Biochemist: The target is ribosomal silencing factor RsfS: MTANELVKNTVKILDSKKAEELVAIRVKDLTILAEYFIIANGTSNTQVKMLADEVEYQLGEMGIKPHKVEGYQSGNWIVLDYIDVVVHIFLTETREFYSLERLWADGDVLNTETILGEN

The starting minibinder is: SRRIRRLMRRLEELLEELEEIIEEDESEDDRIFRRFIREIVEKVAESGNEEDARRLVRFLQGVVEELRRRRRR

Folding the sequences together gives this model.
């Protein structure tokens, strides 16, 4: 599965589970960690964990396993590291505090509405 | 180049300030953030991209200032 295909599948999973403020960013010039970031919120620690569980489960059904998972215990900020794609699932206030996406504010933000309209 | 070396020195200074503010056992989130930022700093050093380094310096300056404000209050 290509990184772009992984992004599209992950966006669809997170949207289907009502993740909030869902964005996908192609990280140029700072791609040293990944090619894409996917960032989304849950409104509670329970929802954050559920979102992470669902992504891991559905991608796992497609044969895709994360390289690394961080932050699951607290559920404030869970990182699912798929190497070329890194998924960040935040409790809303945690996302607002760190504001990580501002590093790429003028970067390549993918149109998630277009992704969700595709088969 | 000389510009990227200056920027990388500034980044290391900001990382040191971050470590002074973030105690070892404060929160999992702060630990994840610190590790994430250090990984980015290392990769920028490898790439030598000055624009990315400048962007990272501006971002970290803001974060360190915000963390100091919250720690003092």
């Amino acid at each position: 599965m290509t990184a772009n295909e992984l992004v599209k599948n992950t966006v669809k999973i997170l949207d289907s589970k009502k993740a909030e403020e869902l964005v996908a960013i192609r990280v140029k010039d700072l791609t040293i960690l990944a090619e894409y970031f996917i960032i989304a919120n849950g409104t509670s620690n329970t929802q954050v964990k559920m979102l992470a569980d669902e992504v891991e489960y559905q991608l796992g059904e497609m044969g895709i396993k994360p390289h690394k998972v961080e932050g699951y215990q607290s559920g404030n900020w869970i990182v699912l590291d798929y190497i070329d794609v890194v998924v960040h699932i935040f409790l809303t206030e945690t996302r607002e505090f760190y504001s990580l996406e501002r590093l790429w504010a003028d970067g390549d933000v993918l149109n998630t509405e277009t992704i969700l309209g595709e088969n | 180049s000389r510009r990227i070396r200056r920027l990388m020195r500034r980044l290391e200074e900001l990382l040191e300030e971050l470590e002074e503010i973030i105690e070892e056992d404060e929160s999992e989130d702060d630990r994840i953030f610190r590790r994430f930022i250090r990984e980015i700093v290392e990769k920028v050093a490898e790439s030598g991209n000055e624009e990315d380094a400048r962007r990272l310096v501006r971002f970290l300056q803001g974060v360190v200032e915000e963390l100091r404000r919250r720690r003092r209050r």

Structural biologist: All structures and outcomes here are computed predictions, not measurements, and real binding may differ.

Biochemist: In what direction, if any, does I to W at binder position 40 move binding?

Structural biologist: Predicted binding stays put, so the starting design remains the incumbent. On helix 2, isoleucine meets target L33. Tryptophan also reaches target T31, F37 and L103, without evident benefit.

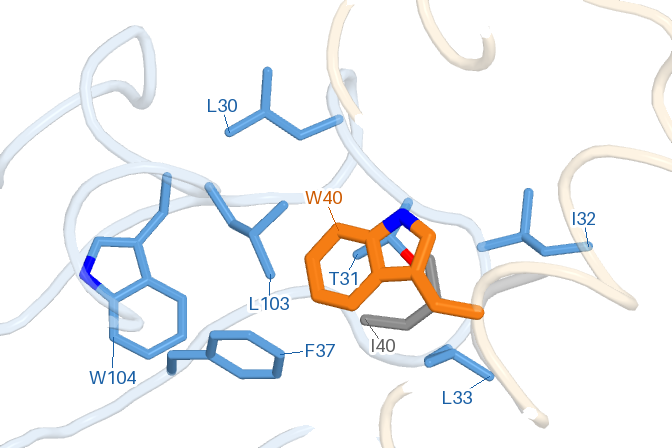
I to W at position 40, with the old side chain gray, the new orange, and target residues including L33 and L103 blue. Throughout, dashed lines are the polar contacts of just the one model drawn; only those that persist from model to model count as bonds in the text.

Biochemist: How does F to G at position 59 rank against the incumbent?

Structural biologist: They look equivalent in the prediction, and the incumbent stays. Helix 3 loses a ring lying against target L100 and L103. New contacts may compensate: binder I37 and V63 reach target L103, and binder R58 pairs with target D106.

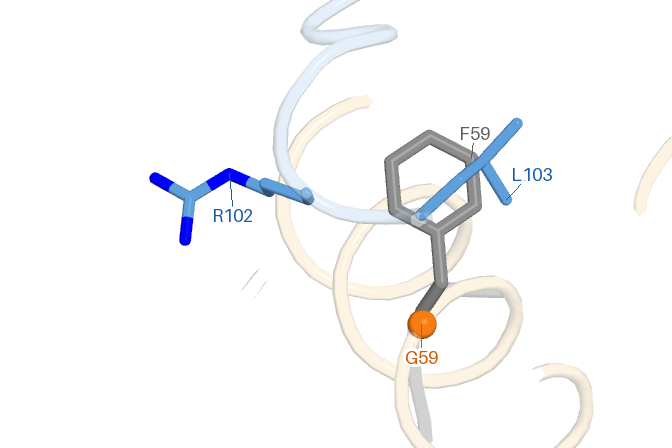
F to G at position 59 near target R102 and L103, with the old binder laid onto the new pose.

Biochemist: Suppose the incumbent acquires R to E at position 70. Which way does binding move?

Structural biologist: Downward, the prediction says, so arginine stays. It rests against target F97 from helix 3, and arginine generally suits an aromatic face better than glutamate does. That explanation is tentative, because the variant cannot be placed reliably.

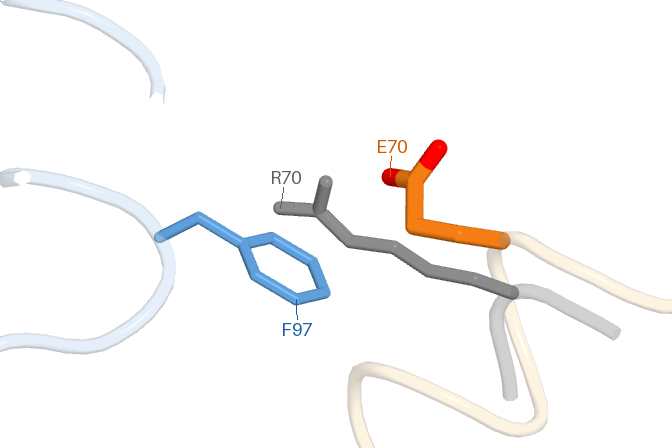
R to E at position 70, with target F97.

Biochemist: If I introduce D to F at position 52, does binding go down?

Structural biologist: No, predicted binding rises greatly, making this the incumbent. The helix 3 aspartate sits against target L30 and the similarly charged D29. Phenylalanine instead meets target L103 and W104, while binder L56 gains target L103 and binder F59 gains target Y98. Exchanging repulsion for hydrophobic contact probably explains it.

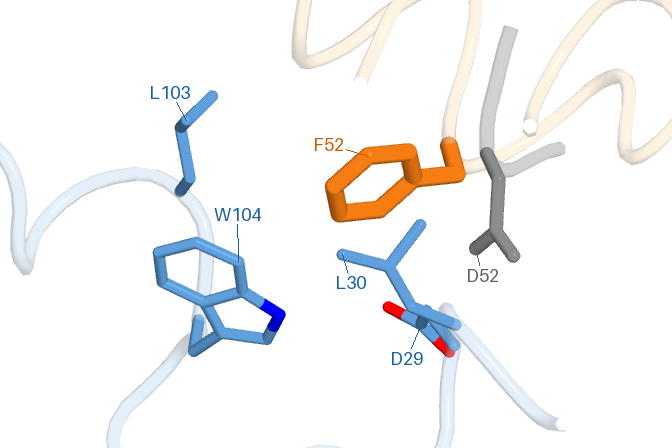
D to F at position 52, with target D29, L30, L103 and W104.

Biochemist: With K to P at position 43, does the binder hold on as well?

Structural biologist: No, it is expected to hold less well, so lysine stays. Lysine touches target I32 and L33; proline keeps only I32, and binder R55 loses its hydrogen bond to the target L103 backbone. Lacking an amide hydrogen, proline may disturb helix 2.

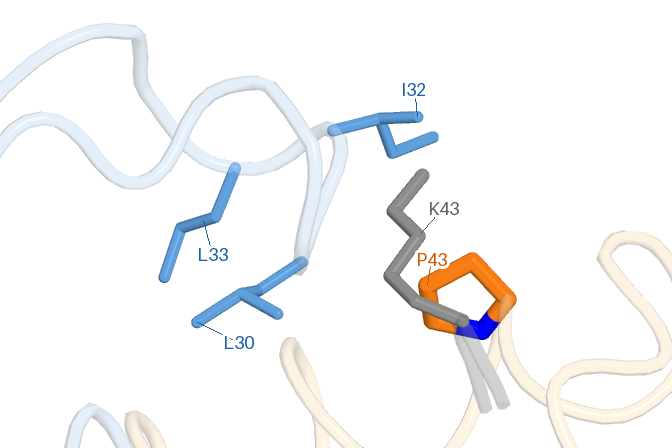
K to P at position 43, with target I32 and L33.

Biochemist: Tell me if R to S at position 35 compromises binding.

Structural biologist: No, predicted binding is intact, though the incumbent stays. This helix 2 arginine forms a salt bridge with target E70 but lies near the positive target K68. Serine makes no lasting contact, so losing attraction and repulsion together may even out.

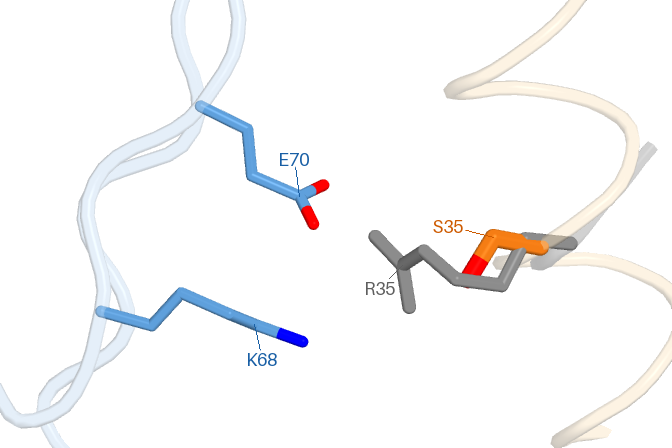
R to S at position 35, with target K68 and E70.

Biochemist: Where do D to W at position 29 and E to F at position 66 take binding?

Structural biologist: Far downward in the prediction; neither is kept. Binder D29, on helix 2, hydrogen-bonds to target N76 and touches W77 and Y98, while binder E66, on helix 3, meets target F97. The bulky rings may fit poorly, but there is no dependable pose, and neither can be blamed alone.

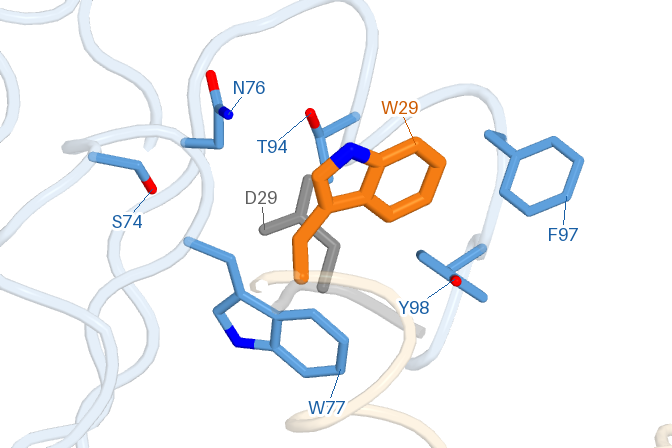
D to W at position 29, with target N76, W77 and Y98.

Biochemist: Rank E to R at position 39 against the incumbent.

Structural biologist: The variant is predicted to be stronger and becomes the incumbent. Both side chains only graze target L33 from helix 2, though arginine also brushes target D81, whose charge may suit it. Binder V63 gains contact with target Y98, while binder D30 loses its hydrogen bonds there. These contacts offer no clear explanation.

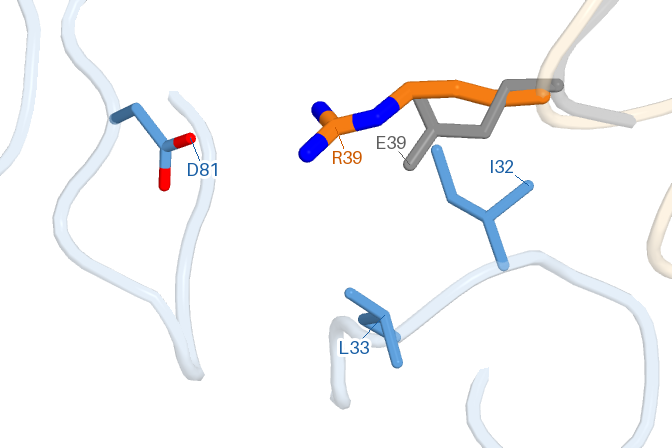
E to R at position 39, with target L33 and D81.

Biochemist: If the incumbent acquires K to L at position 43, which way does binding go?

Structural biologist: Probably nowhere; the prediction is flat and lysine stays. Leucine extends the contact from target L33 to T31 and I32, but covering more of this patch brings no apparent advantage.

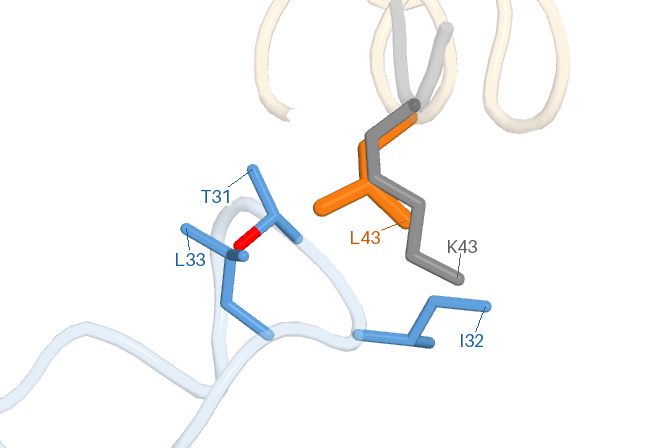
K to L at position 43, with target T31, I32 and L33.

Biochemist: With F to L at position 36 and E to K at position 66, does binding drop?

Structural biologist: No, computed binding climbs sharply, and both enter the incumbent. On helix 2, the smaller leucine keeps target F37 and L100 but gives up H88 and W104. Lysine retains glutamate's contact with target F97 and adds hydrogen bonds to the E96 and F97 backbone, despite the positive target R102 nearby. Binder D30 also regains a hydrogen bond to target Y98. Lysine can donate to backbone carbonyls, which plausibly helps, but this trial cannot divide the credit.

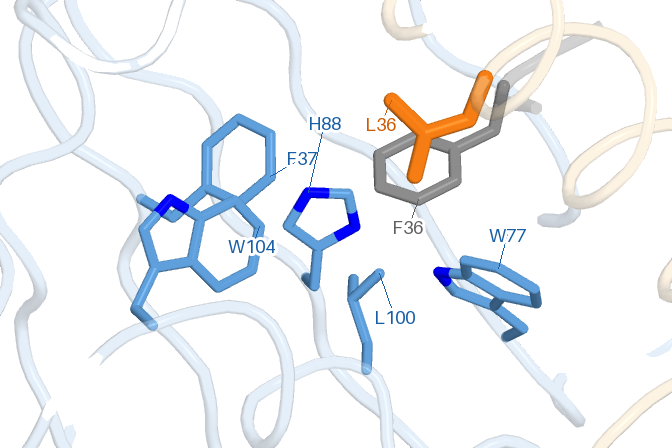
F to L at position 36, with target F37, H88, L100 and W104.

Biochemist: Does the variant with N to L at position 49 hold on as well as before?

Structural biologist: Yes, just as well as modelled, and the incumbent stands. Asparagine in this binder loop only skims target L30, and leucine skims target D29 and L30, probably too lightly to matter.

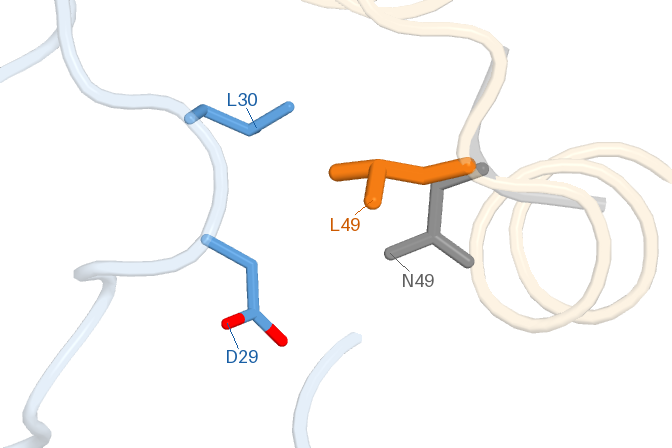
N to L at position 49, with target D29 and L30.

Biochemist: Do D to H at position 29 and F to I at position 59 compromise binding?

Structural biologist: Yes, predicted binding suffers, and both are dropped. Histidine stays against target N76 but loses the hydrogen bond. Binder F59 now spans target Y98, S99, L100 and L103, whereas isoleucine reaches only R102 and L103. Either replacement could be responsible.

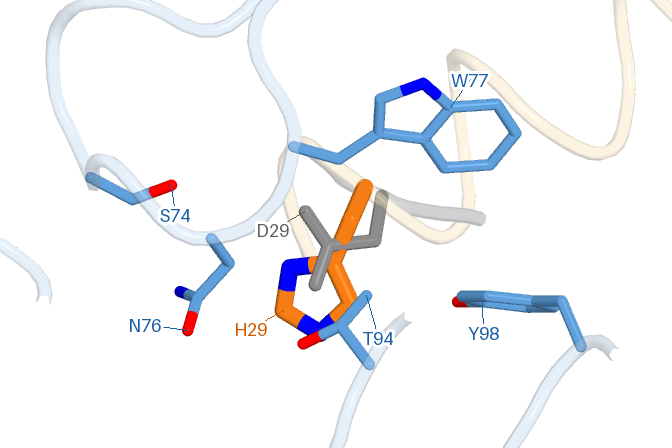
D to H at position 29, with target N76, W77 and Y98.

Biochemist: In what direction do E to H at position 28 and D to M at position 29 move binding?

Structural biologist: Downward, by prediction, so the incumbent stays. On helix 2, binder E28 lies against target G71 and hydrogen-bonds to S74; histidine hardly reaches either. Methionine adds target T94 but loses the hydrogen bond to N76. Lost polar anchoring or added bulk may contribute.

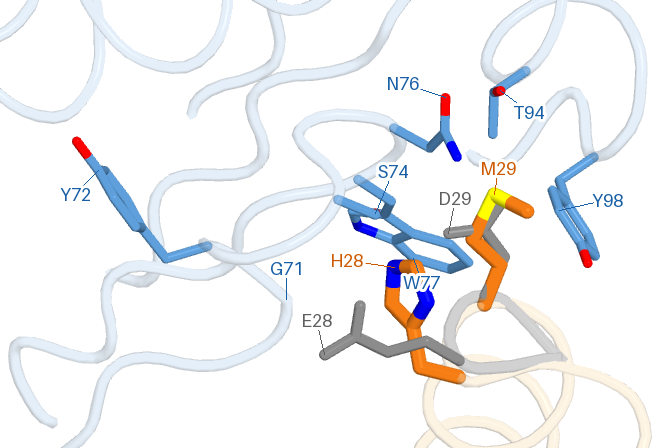
E to H at position 28 and D to M at position 29, with target G71, S74 and N76.

Biochemist: Which binds more strongly, the incumbent or a variant with F to A at position 59 and L to I at position 67?

Structural biologist: The incumbent is predicted to, and it stays. Alanine keeps only target L103 from the ring's broad patch, while either residue at 67, on helix 3, meets target F97. The missing ring is a suspect, but glycine is tolerated there in the starting design, and isoleucine may contribute.

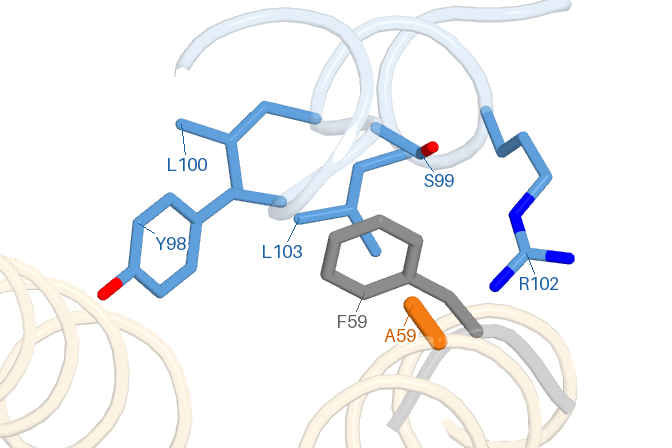
F to A at position 59, with target Y98, L100 and L103.

Biochemist: Suppose the incumbent acquires L to R at position 56 and L to I at position 67. Where does binding go?

Structural biologist: Steeply downward in the prediction; neither is kept. Arginine retains target L103, hydrogen-bonds to its backbone and forms a salt bridge with target D106, yet binder F52 and R55 lose their packing against L103. Isoleucine still meets target F97. A charge may disrupt the hydrophobic cluster, though its effect is not isolated.

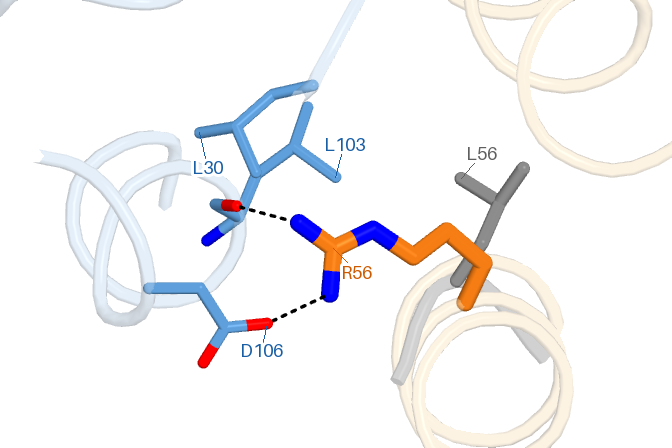
L to R at position 56, with target L103 and D106.

Biochemist: If I introduce E to K at position 23 and D to S at position 29, does binding go down?

Structural biologist: No, it is expected to rise, and this becomes the incumbent. Position 23, on helix 1, has no persistent target contact either way. Serine keeps target W77 and Y98 but releases N76, so that hydrogen bond appears dispensable. A small neutral residue may suit those rings, or overall charge may matter; the contacts do not settle it.

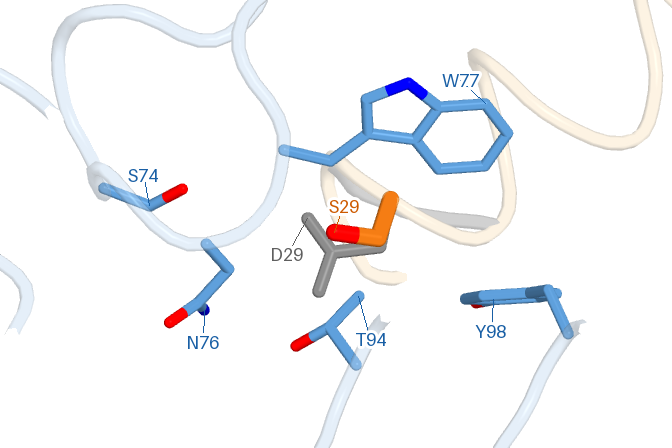
D to S at position 29, with target N76, W77 and Y98.

Biochemist: With S to Q at position 47, does the binder still hold on as well?

Structural biologist: Yes, equally well by prediction, so serine stays. It glances off target I32 from the end of helix 2, and the longer glutamine merely brushes target T31 and I32.

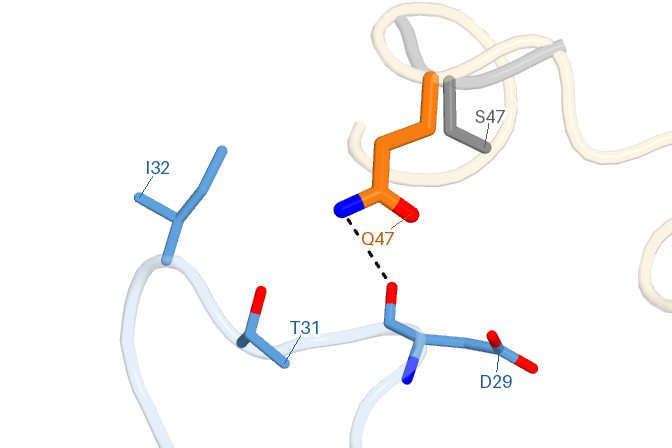
S to Q at position 47, with target T31 and I32.

Biochemist: Tell me if R to F at position 39 compromises binding.

Structural biologist: No, modelled binding is intact, and the incumbent remains. Phenylalanine settles against target L33, which arginine scarcely reaches, but the closer contact yields no net gain.

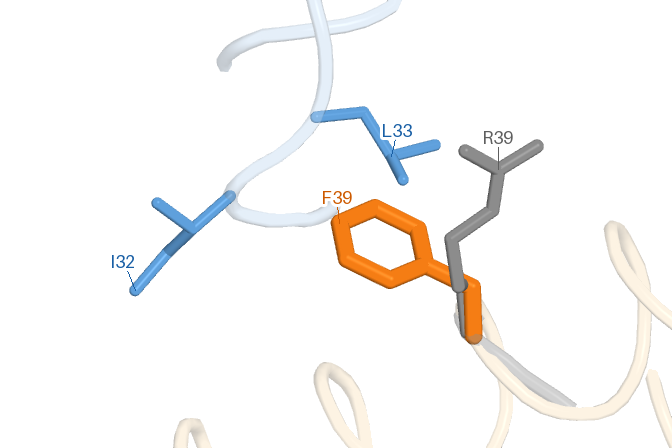
R to F at position 39, with target I32 and L33.

Biochemist: In what direction does K to L at position 43 move binding in this incumbent?

Structural biologist: None in the prediction, so lysine stays. It contacts target T31 and L33, whereas leucine meets L30, I32 and L33. Again, extra hydrophobic contact here seems to add little.

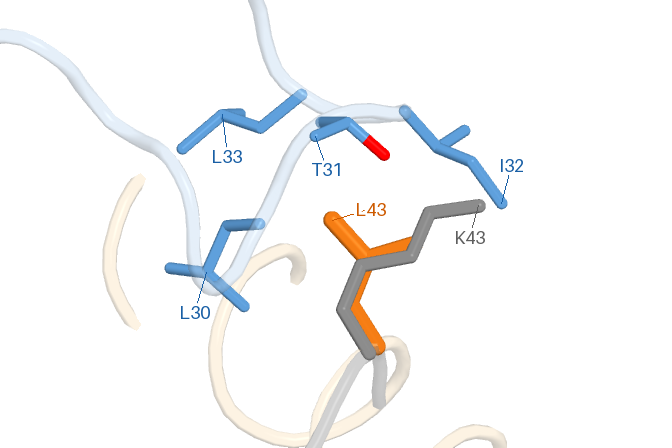
K to L at position 43, with target L30, T31, I32 and L33.

Biochemist: Which design is best overall?

Structural biologist: The incumbent, predicted to bind far better than the start: SRRIRRLMRRLEELLEELEEIIKEDESESDRIFRRLIRRIVEKVAESGNEEFARRLVRFLQGVVEKLRRRRRR

It carries the replacements K23, S29, L36, R39, F52 and K66.

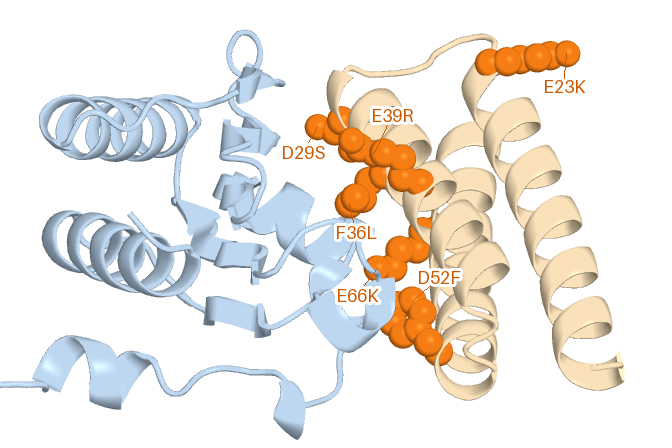
The final complex, with the target pale blue, the binder pale orange and side chains that differ from the start as orange spheres.

Biochemist: What does this target want from a binder?

Structural biologist: The predictions favor hydrophobic side chains around target L103, supplied by binder F52, L56 and F59. The clearest evidence is phenylalanine replacing an acid near target D29. Farther along helix 3, they favor lysine at 66 bonding to the target backbone, with binder L67 against target F97.

On helix 2, the favored design sets hydrophobic I32, F33 and L36 against target W77, while binder E28 and D30 hydrogen-bond to target S74 and Y98, respectively. Arginine is preferred to glutamate at 39. Small serine at 29 with lysine at 23 is supported only as a pair, as is leucine at 36 with lysine at 66.

The predictions discourage proline at 43 and glutamate at 70 and, from paired trials only, bulky residues at 29, histidine at 28, arginine at 56, isoleucine at 67 and shrinking 59 once F52 is present. Extra hydrophobic contact around target I32 and L33 brings no expected gain.